# Design review: a minibinder against UPF0102 protein MIT9_P2168

The target was UPF0102 protein MIT9_P2168, from Gammaproteobacteria.

Target sequence: MPRRAPSDIGRAAEDAALAWLQRRGLTLVARNWRWRGGEIDLILREGEWLVFVEVRCRRPNPFADGPASIDRRKQRRLRQGAALFLARHGDCPARFDVVALTPDRDGYRIEWIRNAIEGKG

Starting binder sequence: EPPLSPEARREAERIYAETAARSRAAGDIAAYVAALAEGYRRLREVLPEDNSLDNLFVSRLLEGLPLTIPERQRLLLRLWRAIRKIRAQ

Predicted structure:
Amino acid sequence: MPRRAPSDIGRAAEDAALAWLQRRGLTLVARNWRWRGGEIDLILREGEWLVFVEVRCRRPNPFADGPASIDRRKQRRLRQGAALFLARHGDCPARFDVVALTPDRDGYRIEWIRNAIEGKG
Amino acid sequence: EPPLSPEARREAERIYAETAARSRAAGDIAAYVAALAEGYRRLREVLPEDNSLDNLFVSRLLEGLPLTIPERQRLLLRLWRAIRKIRAQ
């Protein structure tokens, strides 16, 4: 039974992460926000905090990525993008979170890691 | 987390529809904030405290607005401040 294509899986996981965060009171500012150096998956607000979110969809394979860590190059790119966003849209407390989703039979098992990347906030 | 009664759910949907209509008629950021804050106040009266459905309804209303990123940022900051004031009551 064909359930997915690669782009559909990534989009479905991102949609699930967004809805999950919205149920927890975060409000969407932008998604798939691009600048010359890359892309930030989700940008939301939690109160006065601006929250940059990296969405990761993991396979149920503990060897694939380990816990929801992000390599140093990716962290640098995300910090650069966040700095640009803040320069354009105003100074405020900000942080980076990771939402890791592992597909299962009934949807996703979701892990939310607050402050997963060192940043201002 | 208690389940929402069918009556409360129907009233929340009415509040959502009315708030959406007011938001579409808004002509500036202050009018958007006023409409959305009033919708939130009304939702809080029919939903249990800490119920995630008010979060989802507010999120649905925000996603339906035709706003640029700078406009959305200004709206969200001001809306959050208005919501804090409502919650403090």

Every structure and binding outcome described here came from computation, not from experimental measurement.

## The binder's third and fourth helices

The predicted effect of Glu63Arg on binding was strongly detrimental. In the starting binder, which served as the parent sequence, Glu63 on helix 3 made a hydrogen bond to target Gln22. The arginine variant could not be placed reliably, perhaps because a longer, positive side chain could not replace glutamate as a hydrogen-bond acceptor.

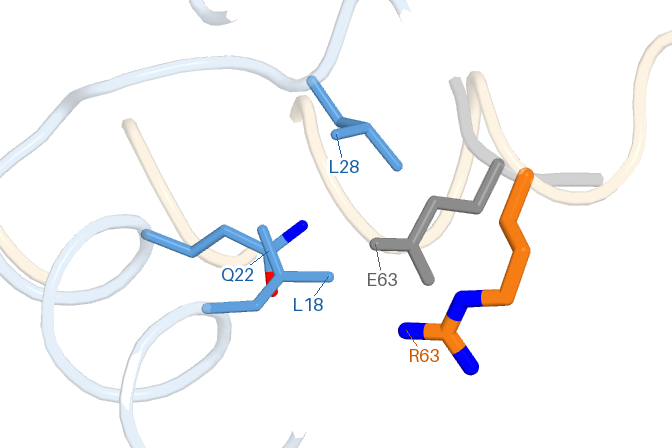
Glu63Arg overlaid on the parent pose, with the old side chain gray, the new one orange, and target Leu18, Gln22 and Leu28 blue. Dashes in these pictures mark polar contacts in a single prediction; some don't hold up in repeat predictions, and the text doesn't count them.

The computed effect of Pro70Glu on binding was negative. Pro70, on binder helix 4, had only grazed target His89, yet with glutamate there the binding mode became uncertain. So slight a contact did not explain the decline.

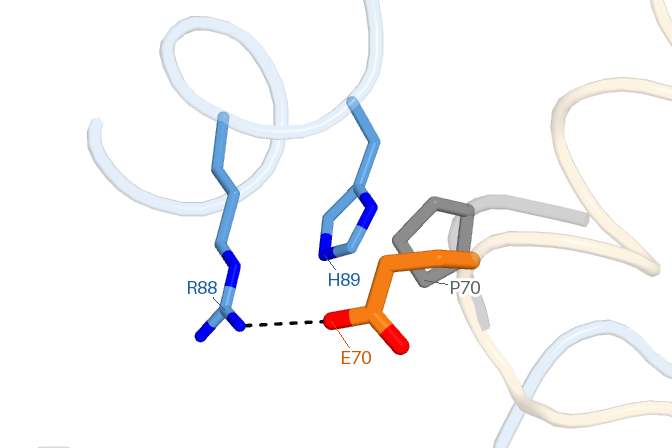
Pro70Glu beside target Arg88 and His89.

Together, Leu56Glu and Arg72Ile pushed predicted binding sharply downward. Binder Leu56 had rested against Gln22 and Arg23 on a target helix, and binder Arg72 against Val29 on a target strand. No dependable arrangement emerged for the variant. A charge in place of leucine's nonpolar surface may have been costly, but this design did not separate the two substitutions.

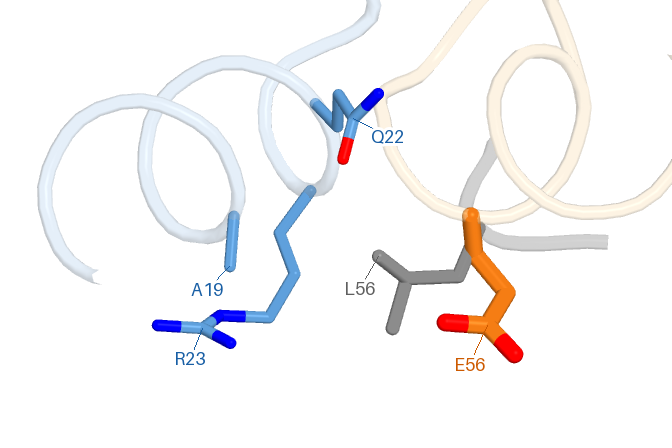
Leu56Glu overlaid on the parent pose, near target Ala19, Gln22 and Arg23.

For the design combining Leu76Thr and Trp80Leu, modelled affinity declined steeply. On binder helix 4, Leu76 had lain against target Thr27 and Arg45, while Trp80 covered the target loop at Gly47 and Glu48. Both replacements were smaller, and lost coverage could explain why the binder found no clear position.

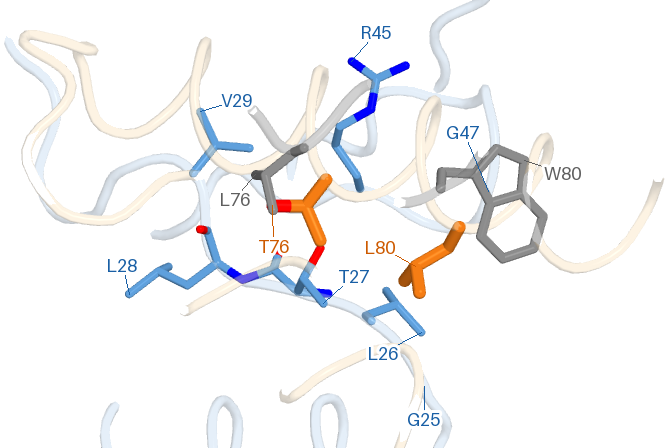
Leu76Thr and Trp80Leu overlaid on the parent pose, near target Thr27, Val29, Arg45 and Gly47.

Introducing Leu56Val into the binder decreased its predicted affinity for the target. Valine kept this helix 3 position nonpolar, but the complex was too uncertain to assign contacts. Its shorter side chain probably fell short of target Gln22 and Arg23, suggesting that leucine's reach mattered as well as its hydrophobicity.

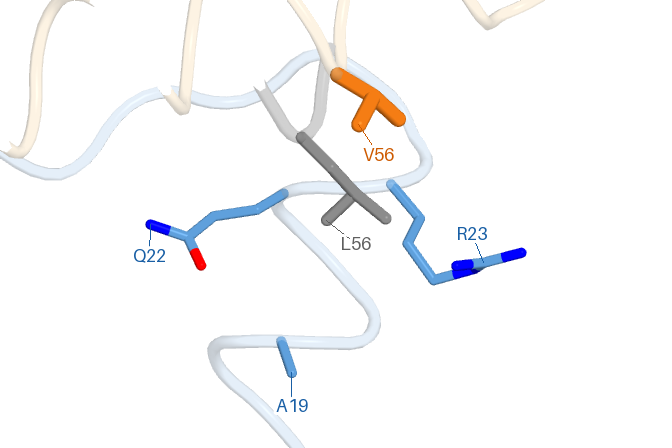
Leu56Val beside target Ala19, Gln22 and Arg23.

Relative to the parent sequence, Trp80Leu greatly weakened the modelled association with the target. The binder's placement became unreliable, so this substitution could cause a large loss without Leu76Thr. Glycine leaves its backbone exposed, and tryptophan's broad ring plausibly covered target Gly47 and Glu48 better than leucine could. The starting binder remained the parent sequence.

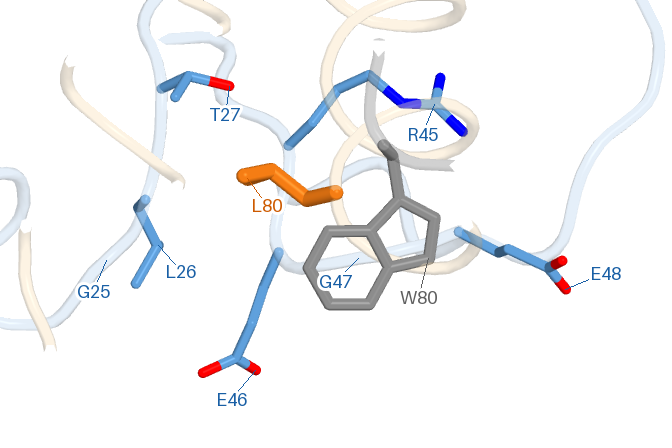
Trp80Leu overlaid on the parent pose, near target Thr27, Arg45, Gly47 and Glu48.

## The binder loop and the contacts along helix 4

The predicted effect of Ser52Gly with Pro70Glu was strongly favorable. In the binder loop, Ser52 had leaned on target Arg23; Gly52 only brushed it, and binder Leu53 came into contact with it. Glu70 now lay against target His89 and formed a hydrogen bond with it.

Because Pro70Glu alone had been unfavorable, glycine made the difference in this background, possibly by freeing the loop to seat Leu53. Ser52Gly was not tried alone, so whether it needed Glu70 remained unknown. Both substitutions were carried forward in the new parent sequence.

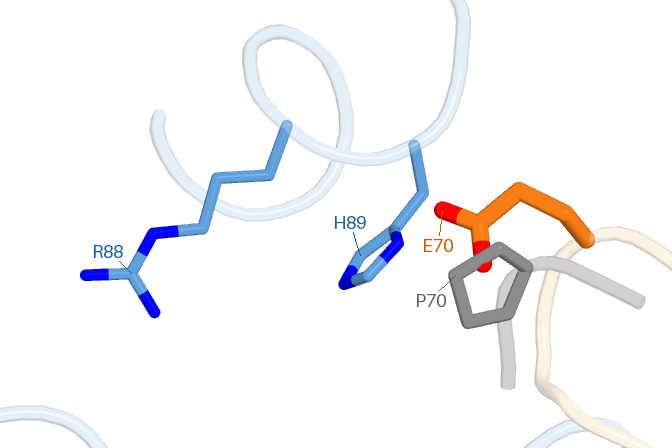
Pro70Glu with target Arg88 and His89.

The computed effect of Ile69Val on binding was strongly negative. Ile69, on binder helix 4, had nestled against the rings of target Phe85 and His89. Valine is only one carbon smaller, yet the variant had no well-defined binding mode, which suggested that this aromatic patch required a close fit.

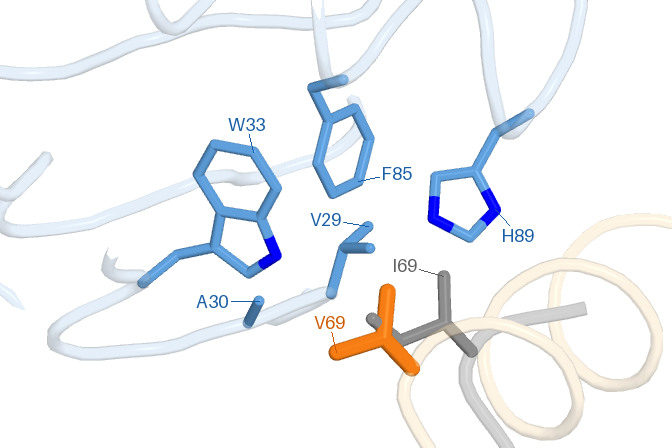
Ile69Val among target Val29, Ala30, Trp33, Phe85 and His89.

Leu62Ile and Gln73Ile together moved predicted binding essentially nowhere. Binder position 62 lost its contact with target Thr27. Ile73 gave up glutamine's hydrogen bond to target Arg45, but kept Val29 and reached Phe85 and His89. Elsewhere, binder Ser59 gained a hydrogen bond to target Gln22, binder Leu77 met target Glu48, and binder Arg72 left target Val29. Gains and losses may have cancelled, and neither substitution was kept.

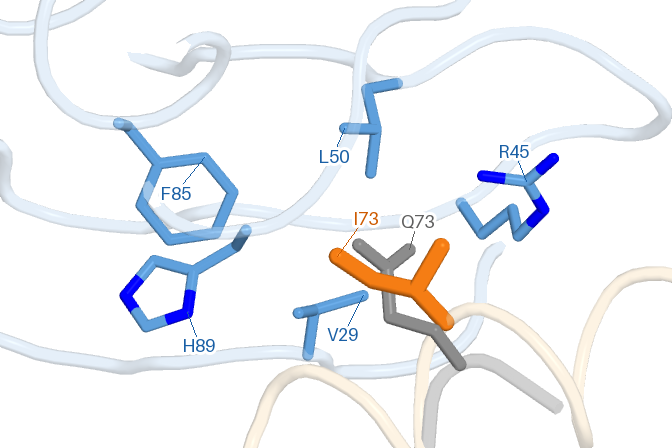
Gln73Ile among target Val29, Arg45, Leu50, Phe85 and His89.

For the Leu76Ile design, modelled affinity improved. Isoleucine touched the same target strand residues as leucine, Thr27 and Arg45, while binder Gln73 gained a hydrogen bond to the backbone of target His89. Branching closer to the backbone may have adjusted how helix 4 sat without sacrificing nonpolar bulk. This design became the parent sequence.

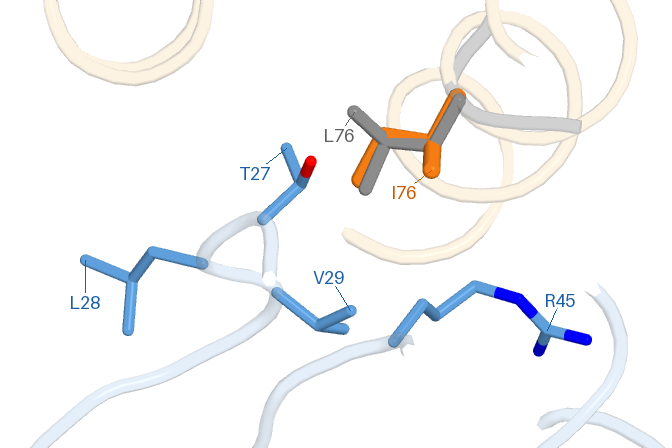
Leu76Ile beside target Thr27, Leu28, Val29 and Arg45.

## The target's Arg23 helix and Gly47 loop

Introducing Gly52Leu and Leu56Ala greatly decreased the binder's expected affinity. In the parent sequence, Gly52 skimmed target Gln22 and Arg23, while Leu56 covered both of those and Ala19. The variant could not be positioned with confidence. Added bulk in the loop, lost bulk on helix 3, or both could have been responsible.

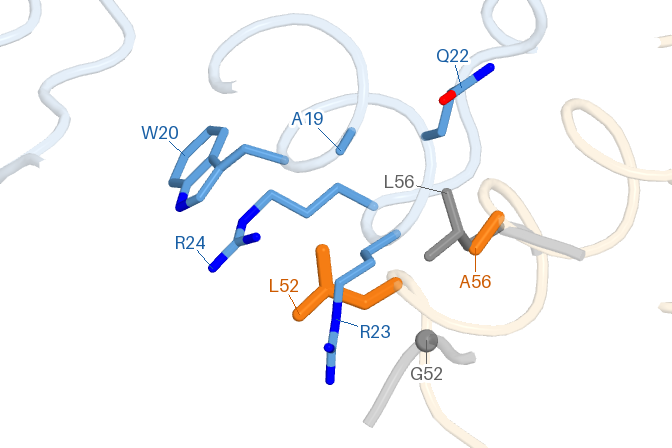
Gly52Leu and Leu56Ala overlaid on the parent pose, near target Ala19, Gln22 and Arg23.

Relative to the parent sequence, Asn51Ile with Leu53Asn severely weakened the predicted association. Both binder positions had engaged target Arg23, Asn51 through a backbone hydrogen bond and Leu53 through packing. The new complex was poorly defined. Isoleucine may have altered the loop's shape, and polar asparagine may have been a poor partner for arginine's hydrocarbon stem.

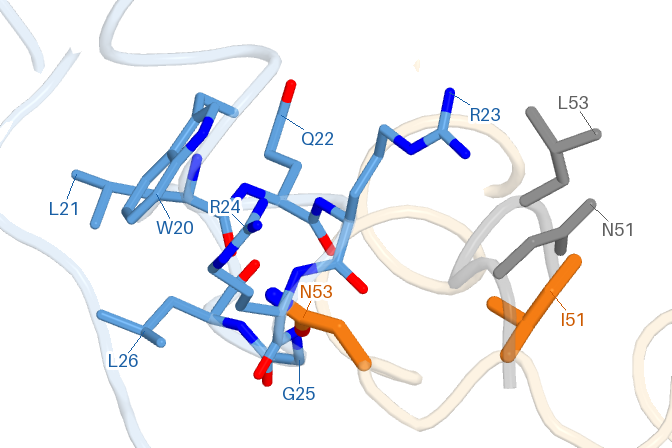
Asn51Ile and Leu53Asn overlaid on the parent pose, near target Gln22, Arg23 and Arg24.

The modelled effect of Trp80His on binding was detrimental. Histidine formed a hydrogen bond to target Thr27 but gave up tryptophan's contacts with target Gly47 and Glu48. A polar link from the smaller ring apparently did not repay the lost coverage of that loop.

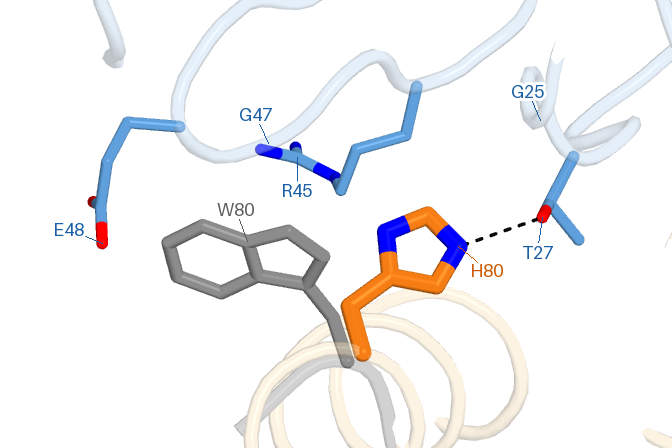
Trp80His among target Gly25, Thr27, Arg45, Gly47 and Glu48.

The predicted effect of Leu53Asn with Leu56Pro was strongly negative. The pair removed two helix 3 leucines that had met target Arg23, with Leu56 also reaching Ala19 and Gln22, and no trustworthy placement resulted. Proline lacks the backbone hydrogen that a helix uses for bonding, so distortion may have compounded the lost packing.

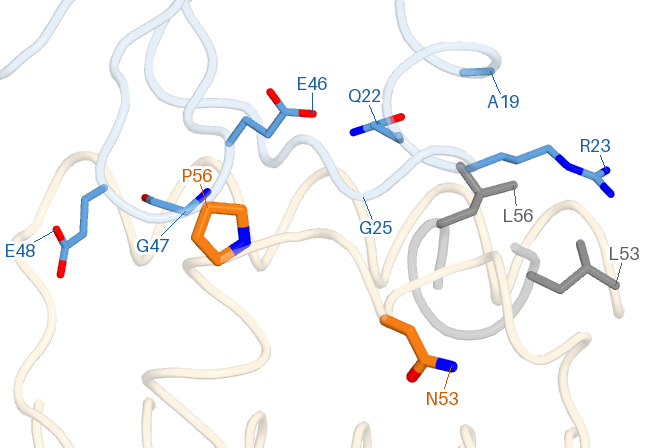
Leu53Asn and Leu56Pro overlaid on the parent pose, near target Ala19, Gln22 and Arg23.

Trp80Leu, now made in the parent sequence carrying Ile76, pushed computed binding downward. Leu80 touched target Arg45 and Gly47, whereas tryptophan had spanned Gly47 and Glu48. The penalty was milder than in the starting binder, but again pointed to a preference for the large ring.

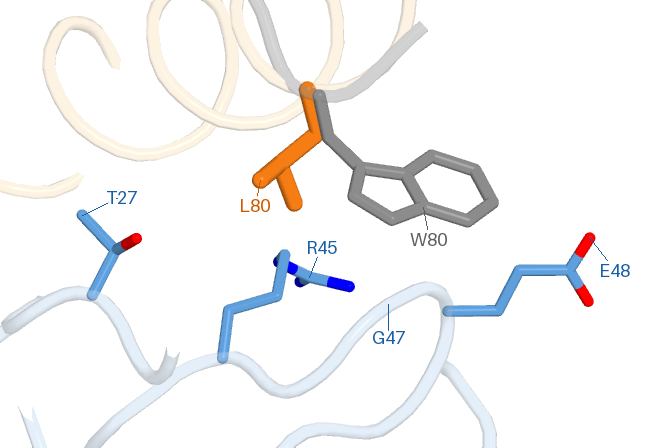
Trp80Leu beside target Thr27, Arg45, Gly47 and Glu48.

## Binder position 59 and the surrounding interface

For the Ser59Ala design, predicted affinity declined sharply. Ser59, on binder helix 3, had sat against target Gln22 and Thr27, with hydrogen bonds to Gln22 and the backbone of Leu28. Alanine removed only the hydroxyl, yet left the binding mode unresolved, suggesting that those bonds helped locate the helix.

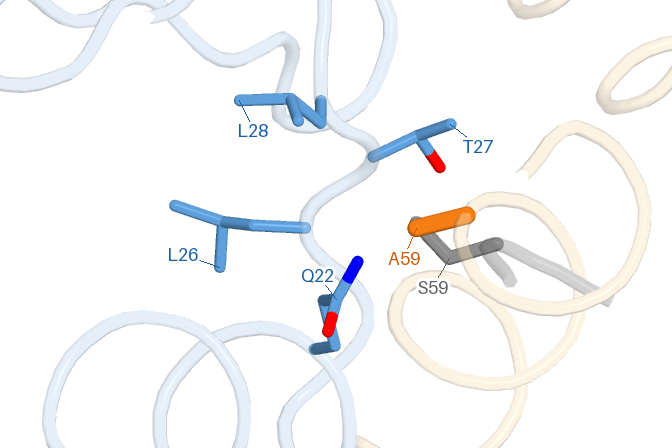
Ser59Ala overlaid on the parent pose, near target Gln22, Leu26, Thr27 and Leu28.

Introducing Ile69Val and Leu77Asp into helix 4 greatly decreased modelled affinity. Binder Ile69 had contacted target Phe85 and His89, and binder Leu77 had lain along target Arg45. Aspartate could in principle pair with arginine, but no reliable complex supported that. Ile69Val had already caused a large loss alone, so the effect of Leu77Asp remained unclear.

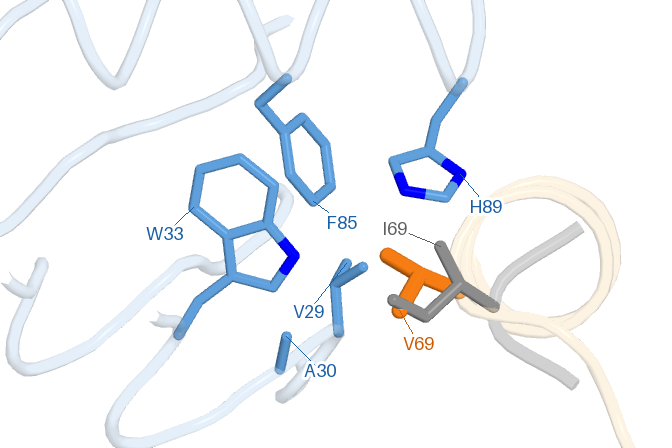
Ile69Val overlaid on the parent pose, near target Trp33, Phe85 and His89.

Relative to the parent sequence, Ser59Asp with Leu77Val greatly weakened the computed association. The variant's position on the target was uncertain. Aspartate, larger and charged, may have disrupted serine's hydrogen bonds to target Gln22 and Leu28, while valine may have fallen short of target Arg45. Their separate shares could not be assigned.

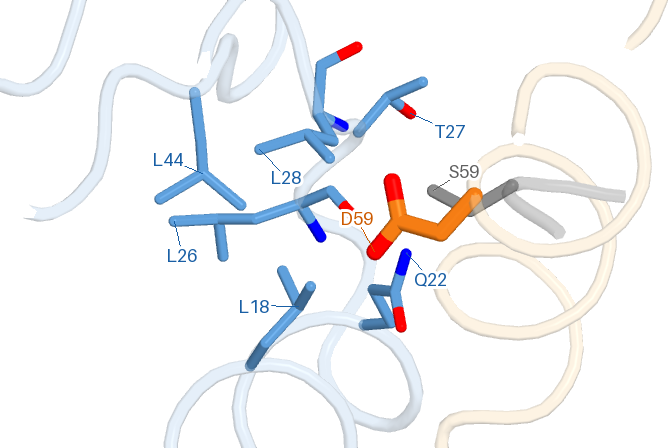
Ser59Asp overlaid on the parent pose, near target Gln22, Thr27 and Leu28.

The predicted effect of Asn51Asp with Gly52Asp was strongly detrimental. Binder Asp52 did contact target Arg23, but position 51 lost its backbone hydrogen bond to that residue, binder Leu53 disengaged from it, and binder Asn55 lost both its packing and its hydrogen bond there. A new contact between binder Ile69 and target Ala30 did not compensate. Loop shape seemed to matter more than placing negative charge near the arginine.

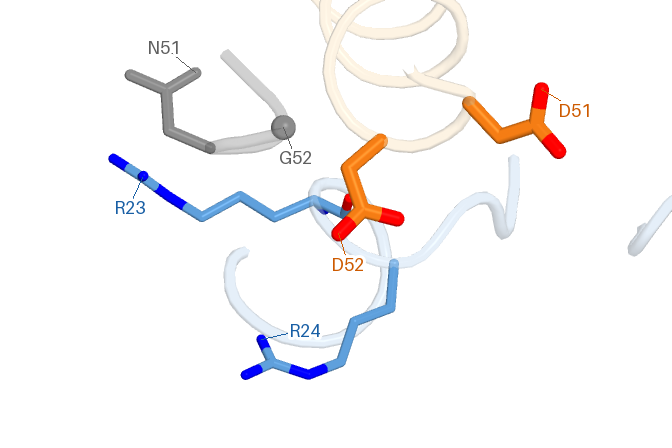
Asn51Asp and Gly52Asp beside target Arg23 and Arg24.

## The interface as a whole

The best design carried Ser52Gly, Pro70Glu and Leu76Ile. It was predicted to bind far better than the starting binder, and its interface was modelled with confidence.

Final binder sequence: EPPLSPEARREAERIYAETAARSRAAGDIAAYVAALAEGYRRLREVLPEDNGLDNLFVSRLLEGLPLTIEERQRLILRLWRAIRKIRAQ

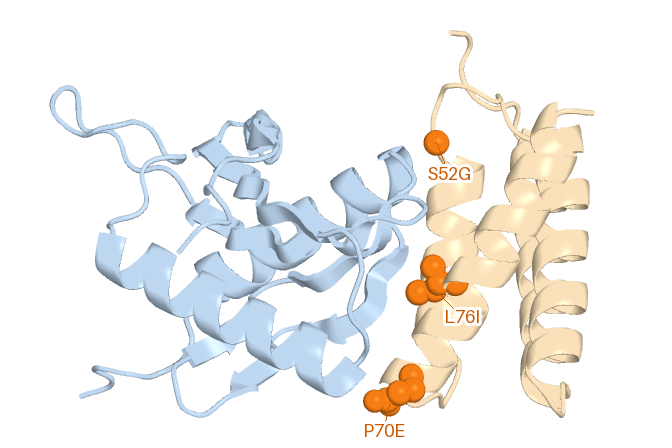
The whole final complex, with the target pale blue, the binder pale orange, and side chains that differ from the start as orange spheres.

Around target Gln22 and Arg23, the predictions favored a flexible loop followed by nonpolar packing and well-placed hydrogen bonds. In the binder, that meant glycine at 52, leucine at 56, serine's small hydroxyl at 59 and glutamate at 63. Binder Asn51, Leu53 and Asn55 completed the contacts with Arg23, although none was varied alone.

Along binder helix 4, they favored isoleucine at 69 against target Phe85 and His89, isoleucine at 76 against target Thr27 and Arg45, and tryptophan at 80 over target Gly47 and Glu48. Binder Glu70 bonded to target His89 but was favored only alongside Gly52. Positions 62 and 73 tolerated a joint change to isoleucine.

The predictions argued against shrinking binder positions 56, 69 or 80, removing the hydroxyl at 59, reversing the charge at 63, or placing a pair of aspartates at 51 and 52. Overall, they favored close nonpolar and aromatic coverage of the target, held in register by hydrogen bonds to Gln22 and the nearby backbone.